Mutating a minibinder against translation initiation factor IF-1

Target, bacterial IF-1: MSRDDLIQLDGTVVEVLTDGNFKVETDTGQALLARLAGKLRKFRIRVILGDRVTVGVSPYDPSHGLILHRHREDNRGPAGPPPRRGNRR

Starting binder, 92 residues: GEEEEEEEEEIRRALRLWFRQLLMFYRQVLKLRRKGNKRGARRLKRQFDRFIASLKRTRIFRRFRRRSGRRSRRAFDNATRRIERAFRRALQ

The predicted pose of the binder on its target:
């Protein structure tokens, strides 16, 4: 299937499955199953729980897709997992 | 003919799935607005724009624009405009 026929959605990896699949929750709250695109595997891009990703999904069935891109750190903020200042109190 | 009716049904099914995605974007932008989360709303707007652009490139969406009735096309455009207004409010 051509990549031009995929709809792109952003989300977070919420579960890593043993069969090479990932459960992704889109920022709109939809859950879907995705596999790494071959480009990511070729470049040895590792995707783990909590990663921000872009998935490509079929316009006919958005429940399954390909992880096209792993976003860096911006879902965790610039300082990583810092202690929350407001929560100290 | 039968082939045209099957094509129209395929488009209607796809359109229902696309409206489901639009509704999910709409609910999320309203949630971010209630929280005052402008950074999140900006990020979701970029995602919405990417979703729309990628959808418009698909062959099935191009067929929808050519072959479906004015009512369906207008409904999609109206939903998109409603979501764009919601983003403007969330980002003001």
């Amino acid at each position: 299937m051509s990549r031009d026929d995929l709809i792109q959605l952003d989300g977070t990896v919420v579960e890593v499955l043993t069969d090479g699949n990932f459960k992704v929750e889109t920022d709109t709250g939809q859950a879907l199953l995705a596999r790494l695109a071959g480009k990511l595997r070729k470049f040895r891009i590792r995707v783990i729980l909590g990663d921000r990703v872009t998935v490509g999904v079929s316009p006919y069935d958005p429940s399954h897709g390909l992880i096209l891109h792993r976003h860096r750190e911006d879902n965790r903020g610039p300082a990583g997992p810092p202690p929350r200042r407001g929560n100290r109190r | 003919g039968e082939e045209e009716e099957e094509e129209e049904e395929e488009i209607r099914r796809a359109l229902r799935l696309w409206f489901r995605q639009l509704l999910m974007f709409y609910r999320q932008v309203l949630k971010l607005r209630r929280k005052g989360n402008k950074r999140g709303a900006r990020r979701l707007k970029r995602q919405f724009d990417r979703f729309i652009a990628s959808l418009k490139r698909t062959r099935i969406f191009r067929r929808f624009r050519r072959r479906s009735g004015r009512r369906s096309r207008r409904a999609f455009d109206n939903a998109t405009r409603r979501i764009e207004r919601a983003f403007r409010r969330a980002l003001q």

The site on the target combines strand residues (I7 to D10, Q30, R52 and T54) with loops that include D4 to L6, D27, T28, P59, Y60 and P62. The binder faces it with three helices and a loop. Every complex here is a model, and every binding outcome is computed, not measured. All mutations are in the binder. Each candidate is made from, and compared with, the best design so far, called the baseline.

1. Binder L17 in helix 1 packs on target Y60 and P62, and binder F51 in helix 2 on target I7 and L9. What do L17T and F51M do together? Prediction: The effect is strongly positive, and this candidate becomes the baseline. The threonine trades target Y60 for P59, hydrogen bonding to its backbone, and the methionine keeps both of the phenylalanine's partners. Binder A14 picks up target Y60, while binder W18 and T58 let go of target P59. A small polar group may suit the exposed backbone, and a flexible chain the strand, but neither mutation can be credited alone.

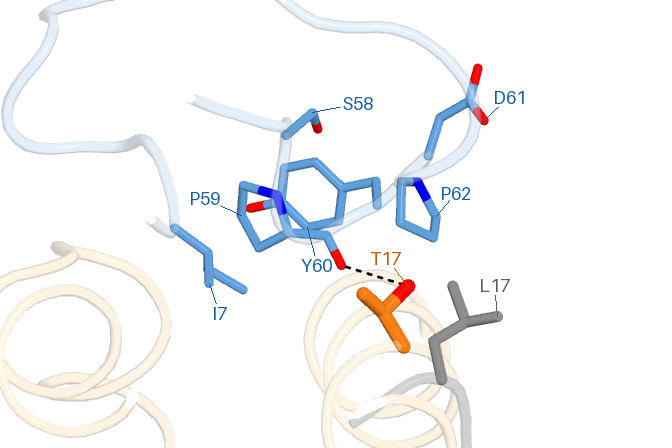
L17T near target P59, Y60 and P62, with the old side chain gray, the new one orange and target residues blue. The close-ups each come from a single predicted structure, whose polar contacts are dashed; some don't hold up in repeat predictions, and the text doesn't count them.

2. Binder F25 in helix 1 rests on target T28. How does F25L fare? Prediction: It is strongly deleterious. Leucine hardly reaches the threonine and the binder shifts, so binder M24 leaves target T28 and binder T17 leaves target P59. The broad aromatic ring probably steadies the whole helix.

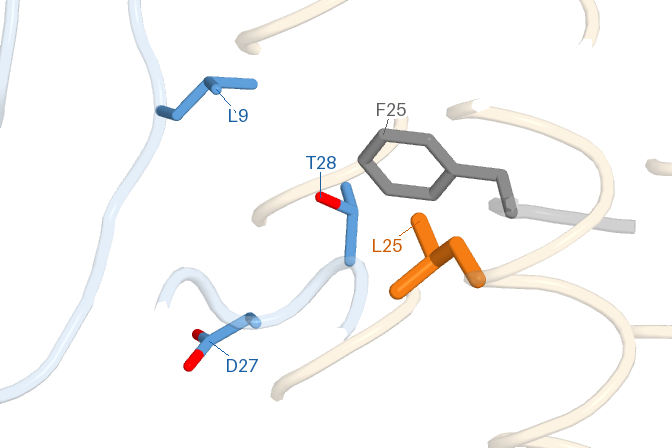
F25L beside target L9, D27 and T28.

3. In helix 2, binder R50 forms a salt bridge with target D10, and binder M51 covers target I7 and L9. What follows from R50K with M51L? Prediction: The effect is strongly negative. Lysine keeps the bridge, touches target Q8 and hydrogen bonds to target T54, but leucine loses target L9. Binder I60 also comes off target P59 and Y60. Thinner hydrophobic packing is a plausible cause, though the lysine may share responsibility.

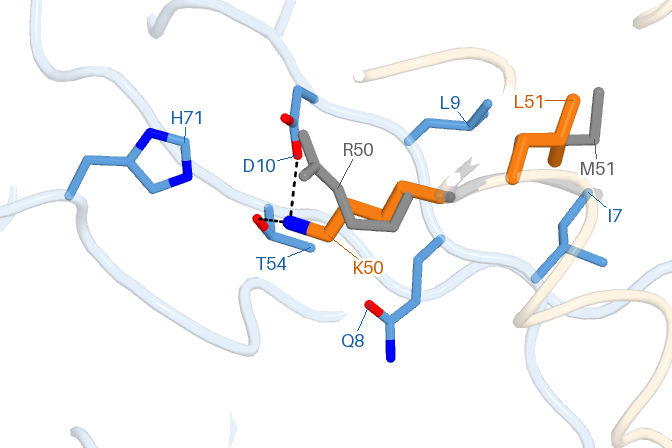
R50K and M51L among target I7, Q8, L9, D10 and T54.

4. Binder S54 in helix 2 lies against target I7 and Q8, hydrogen bonding to the latter's backbone. What happens with S54E? Prediction: The mutation is strongly deleterious. Glutamate touches only target Q8, without the hydrogen bond, and binder L55 loses target I7 too. A long, charged side chain that cannot donate this bond seems ill suited to such a close approach.

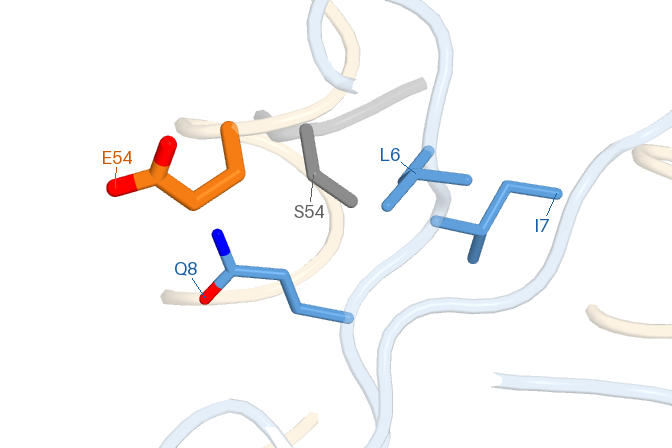
S54E next to target L6, I7 and Q8.

5. Binder R59 in helix 3 packs on target D5 and hydrogen bonds to it through its own backbone. What is the effect of R59L? Prediction: It is neutral, and the baseline stands. The packing goes but the backbone bond survives, which suggests that the main chain matters more here than the positive charge.

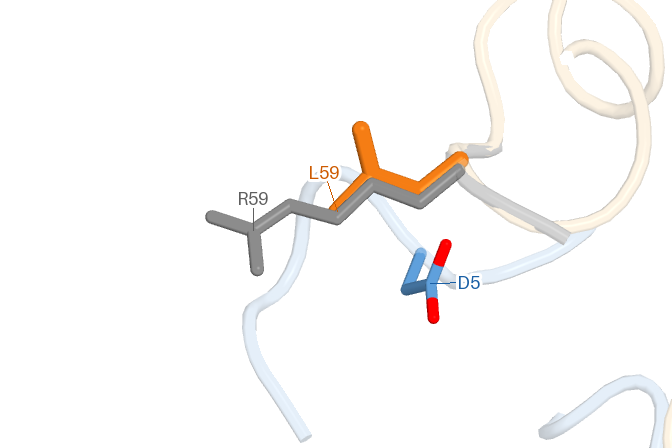
R59L with target D5.

6. Binder I60 in helix 3 packs on target P59 and Y60. What does I60H do? Prediction: The effect is negative. Histidine packs on the tyrosine and hydrogen bonds to it, but gives up the proline. The polar gain apparently fails to repay the lost nonpolar contact.

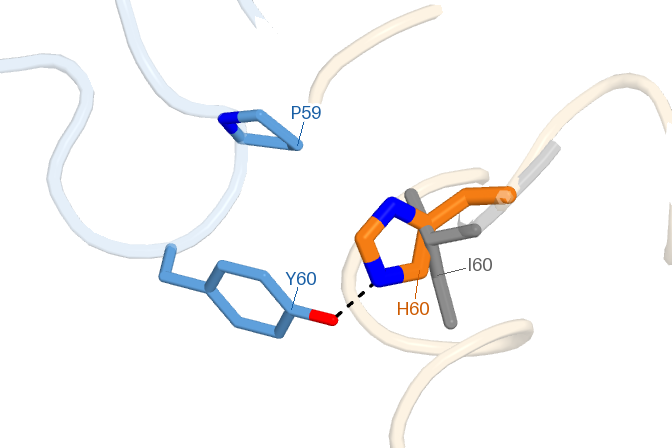
I60H beside target P59 and Y60.

7. Binder L55 in helix 2 touches target I7. How does its isomer do, in L55I? Prediction: The mutation is beneficial and joins the baseline. Isoleucine has the same partner, and binder A14 loses target Y60, so the contacts do not explain the gain. Branching nearer the backbone may simply fit better.

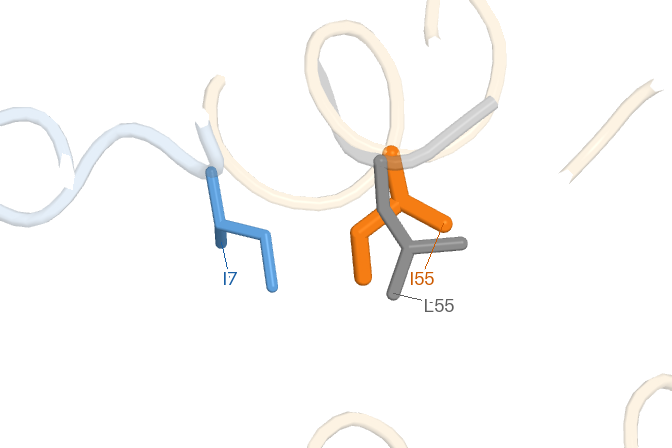
L55I against target I7.

8. Binder Q47 in helix 2 packs on target D10 and D27 and hydrogen bonds to the latter. What comes of Q47S? Prediction: The effect is positive, giving a new baseline. Serine leaves target D27 and bonds to the backbone of target D10. Binder F25 gains target L9, binder A14 gains target P59, and binder R43 meets target R52 despite their like charges. Binder T17 and I60 lose target P62 and Y60, respectively. The shorter side chain may let the helices settle closer to the strand.

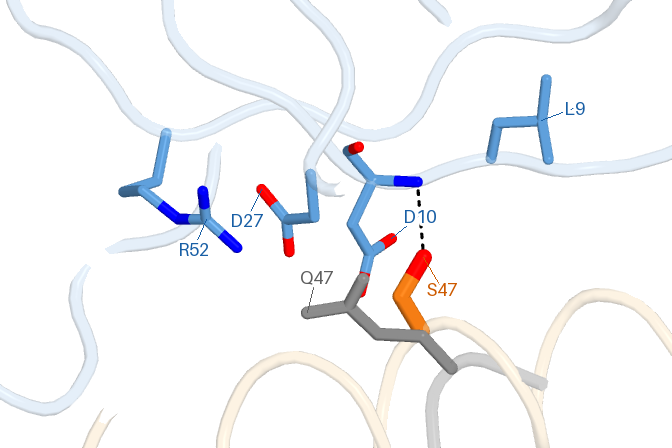
Q47S amid target L9, D10, D27 and R52.

9. Binder R20 in helix 1 has no lasting contact with the target. What does R20Y change? Prediction: The result is neutral, so the mutation is not kept. Tyrosine only grazes target Q30, probably from too far out to add useful packing.

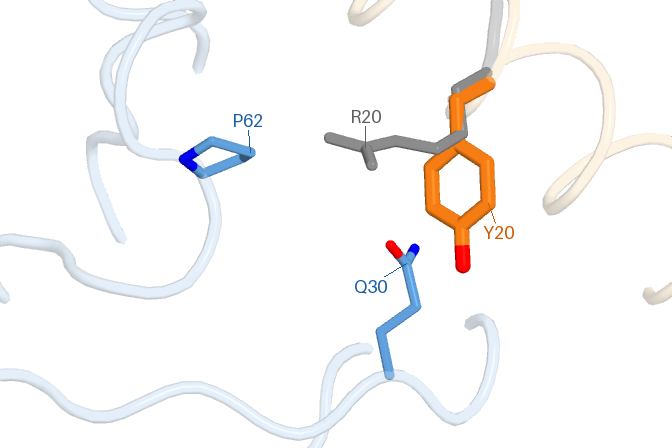
R20Y with target Q30 and P62.

10. Binder Q28 in helix 1 packs on target T28, while binder R20 has no steady partner. What if Q28M accompanies R20Y? Prediction: The pair is neutral and leaves the baseline in place. Methionine takes over the glutamine's contact, and tyrosine again just brushes target Q30. Neither appears to add anything substantial.

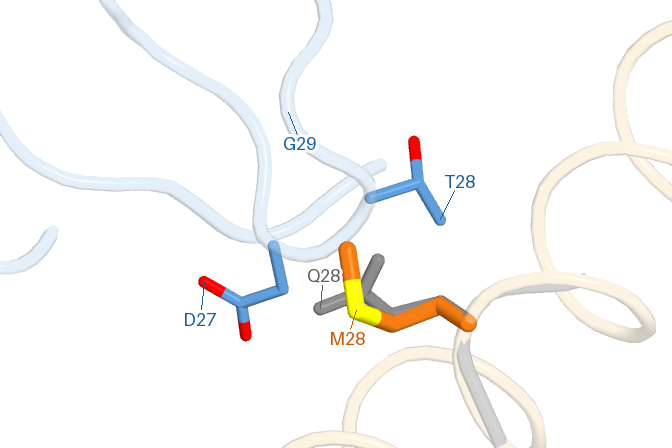
Q28M near target D27, T28 and G29.

11. Binder M24 in helix 1 packs on target T28 and Q30. What does removing its side chain with M24G do? Prediction: The effect is negligible, and methionine stays. Glycine scarcely touches target T28, and binder F25 loses target L9. Meanwhile binder W18 reaches target I7, and binder S47 switches its hydrogen bond from target D10 to D27. The methionine's packing seems dispensable, or is offset by these adjustments.

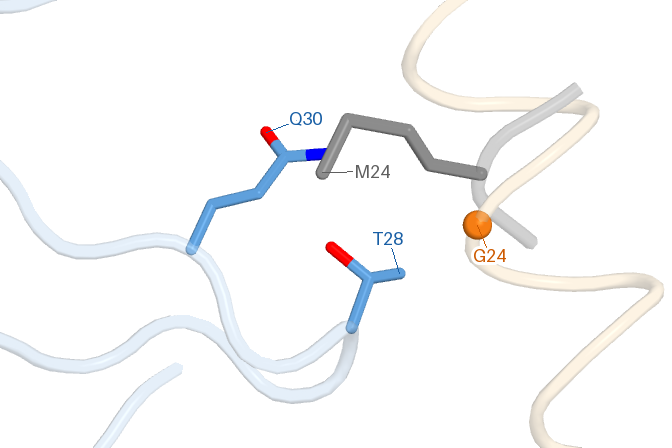
M24G beside target T28 and Q30.

12. Binder Q28 rests on target T28. How does Q28M fare alone? Prediction: It is neutral and is not adopted. The contact persists, suggesting that it does not depend on glutamine's amide.

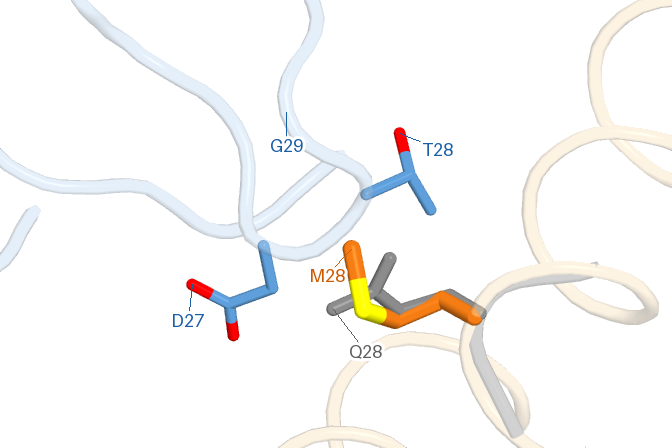
Q28M with target D27, T28 and G29.

13. What about Q28Y, which puts a ring at that same contact with target T28? Prediction: The effect is neutral, with no change of baseline. Tyrosine also packs on the threonine, so this position appears to accept amide, thioether and aromatic side chains alike.

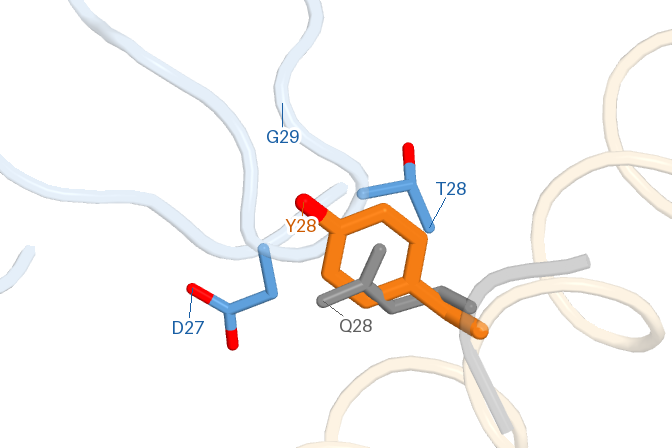
Q28Y with target D27, T28 and G29.

14. Binder T58, in the loop between helices 2 and 3, packs on target D5. What results from T58R? Prediction: It is strongly deleterious. Although opposite in charge to the aspartate, arginine finds no stable partner. The binder moves, and in helix 1 its E10 and R13 lose target Y60 while its A14 loses target P59. The loop may need a compact residue to hold the helices in position.

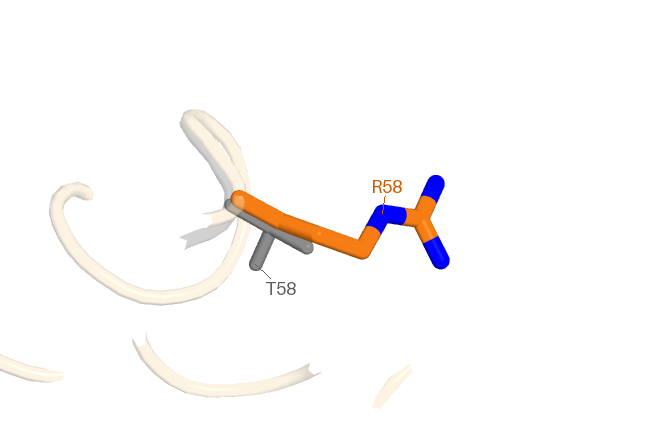
T58R, with the old binder laid onto the new pose and no target residue close enough to be drawn.

15. Binder R13 in helix 1 packs on target Y60 and hydrogen bonds to its backbone. What does R13H bring? Prediction: The effect is neutral, so arginine remains. Histidine keeps the packing and bonds to the backbone of target P59 instead, apparently an even exchange.

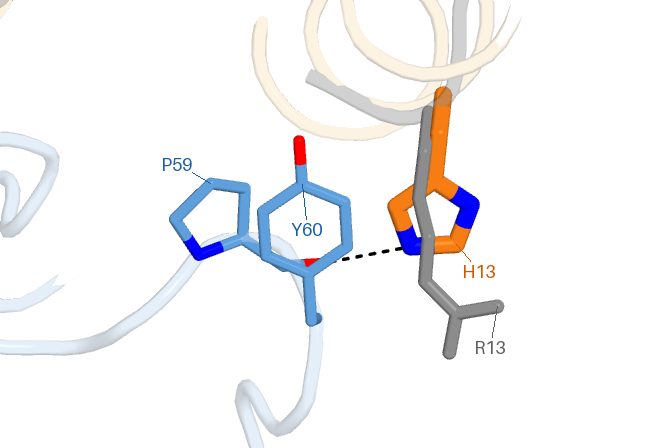
R13H beside target P59 and Y60.

16. Binder M24 packs on target T28 and Q30, and binder F25 on target L9 and T28. What do M24G and F25Y do together? Prediction: The combination is neutral and is not kept. Glycine makes little contact, and tyrosine holds target T28 but not L9. Binder S47 again switches its bond to target D27, and binder R50 loses target T54. Since M24G alone is also neutral, tyrosine seems to be tolerated, perhaps because it retains the ring that leucine lacks.

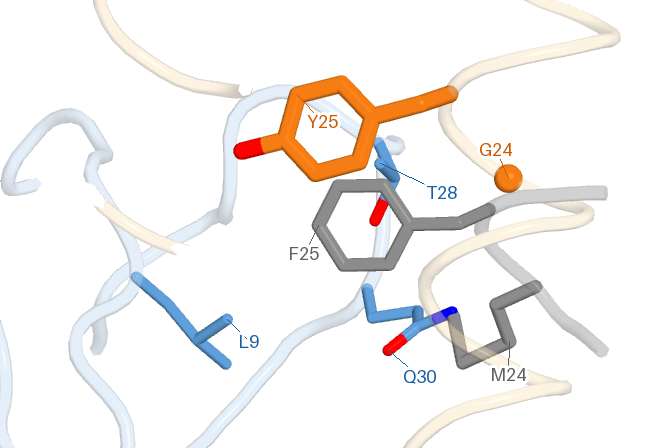
F25Y and M24G near target L9, T28 and Q30.

The best design overall is candidate 8, carrying L17T, Q47S, F51M and L55I: GEEEEEEEEEIRRALRTWFRQLLMFYRQVLKLRRKGNKRGARRLKRSFDRMIASIKRTRIFRRFRRRSGRRSRRAFDNATRRIERAFRRALQ

Its modelled interface is confident, and the combined effect of its mutations is predicted to be strongly positive relative to the start.

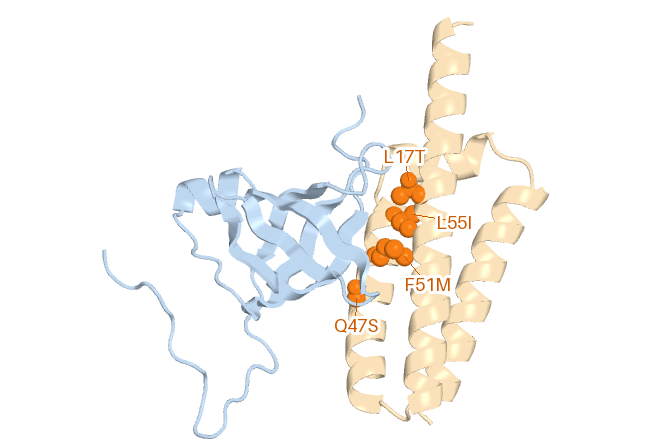
The final complex, with the target pale blue, the binder pale orange and side chains that differ from the start as orange spheres.

Against this target, the predictions favor a close fit of helix 2 along the strand from target I7 to D10. Serines at binder positions 47 and 54 hydrogen bond to its backbone, hydrophobic M51 and I55 cover target I7, with the methionine also reaching target L9, and binder R50 pairs with target D10. In helix 1, they favor an aromatic ring at position 25 over target T28, and threonine at 17 against target P59, although T17 and M51 are only tested as a gain together. Near target D5, the preferred binder keeps a compact threonine at 58 and a nonpolar isoleucine at 60.

Binder positions 13, 20, 24, 28 and 59 tolerate the replacements tried, with no predicted gain. The predictions argue against leucine at 25, long charged side chains such as glutamate at 54 or arginine at 58, histidine at 60, and the pairing of R50K with M51L.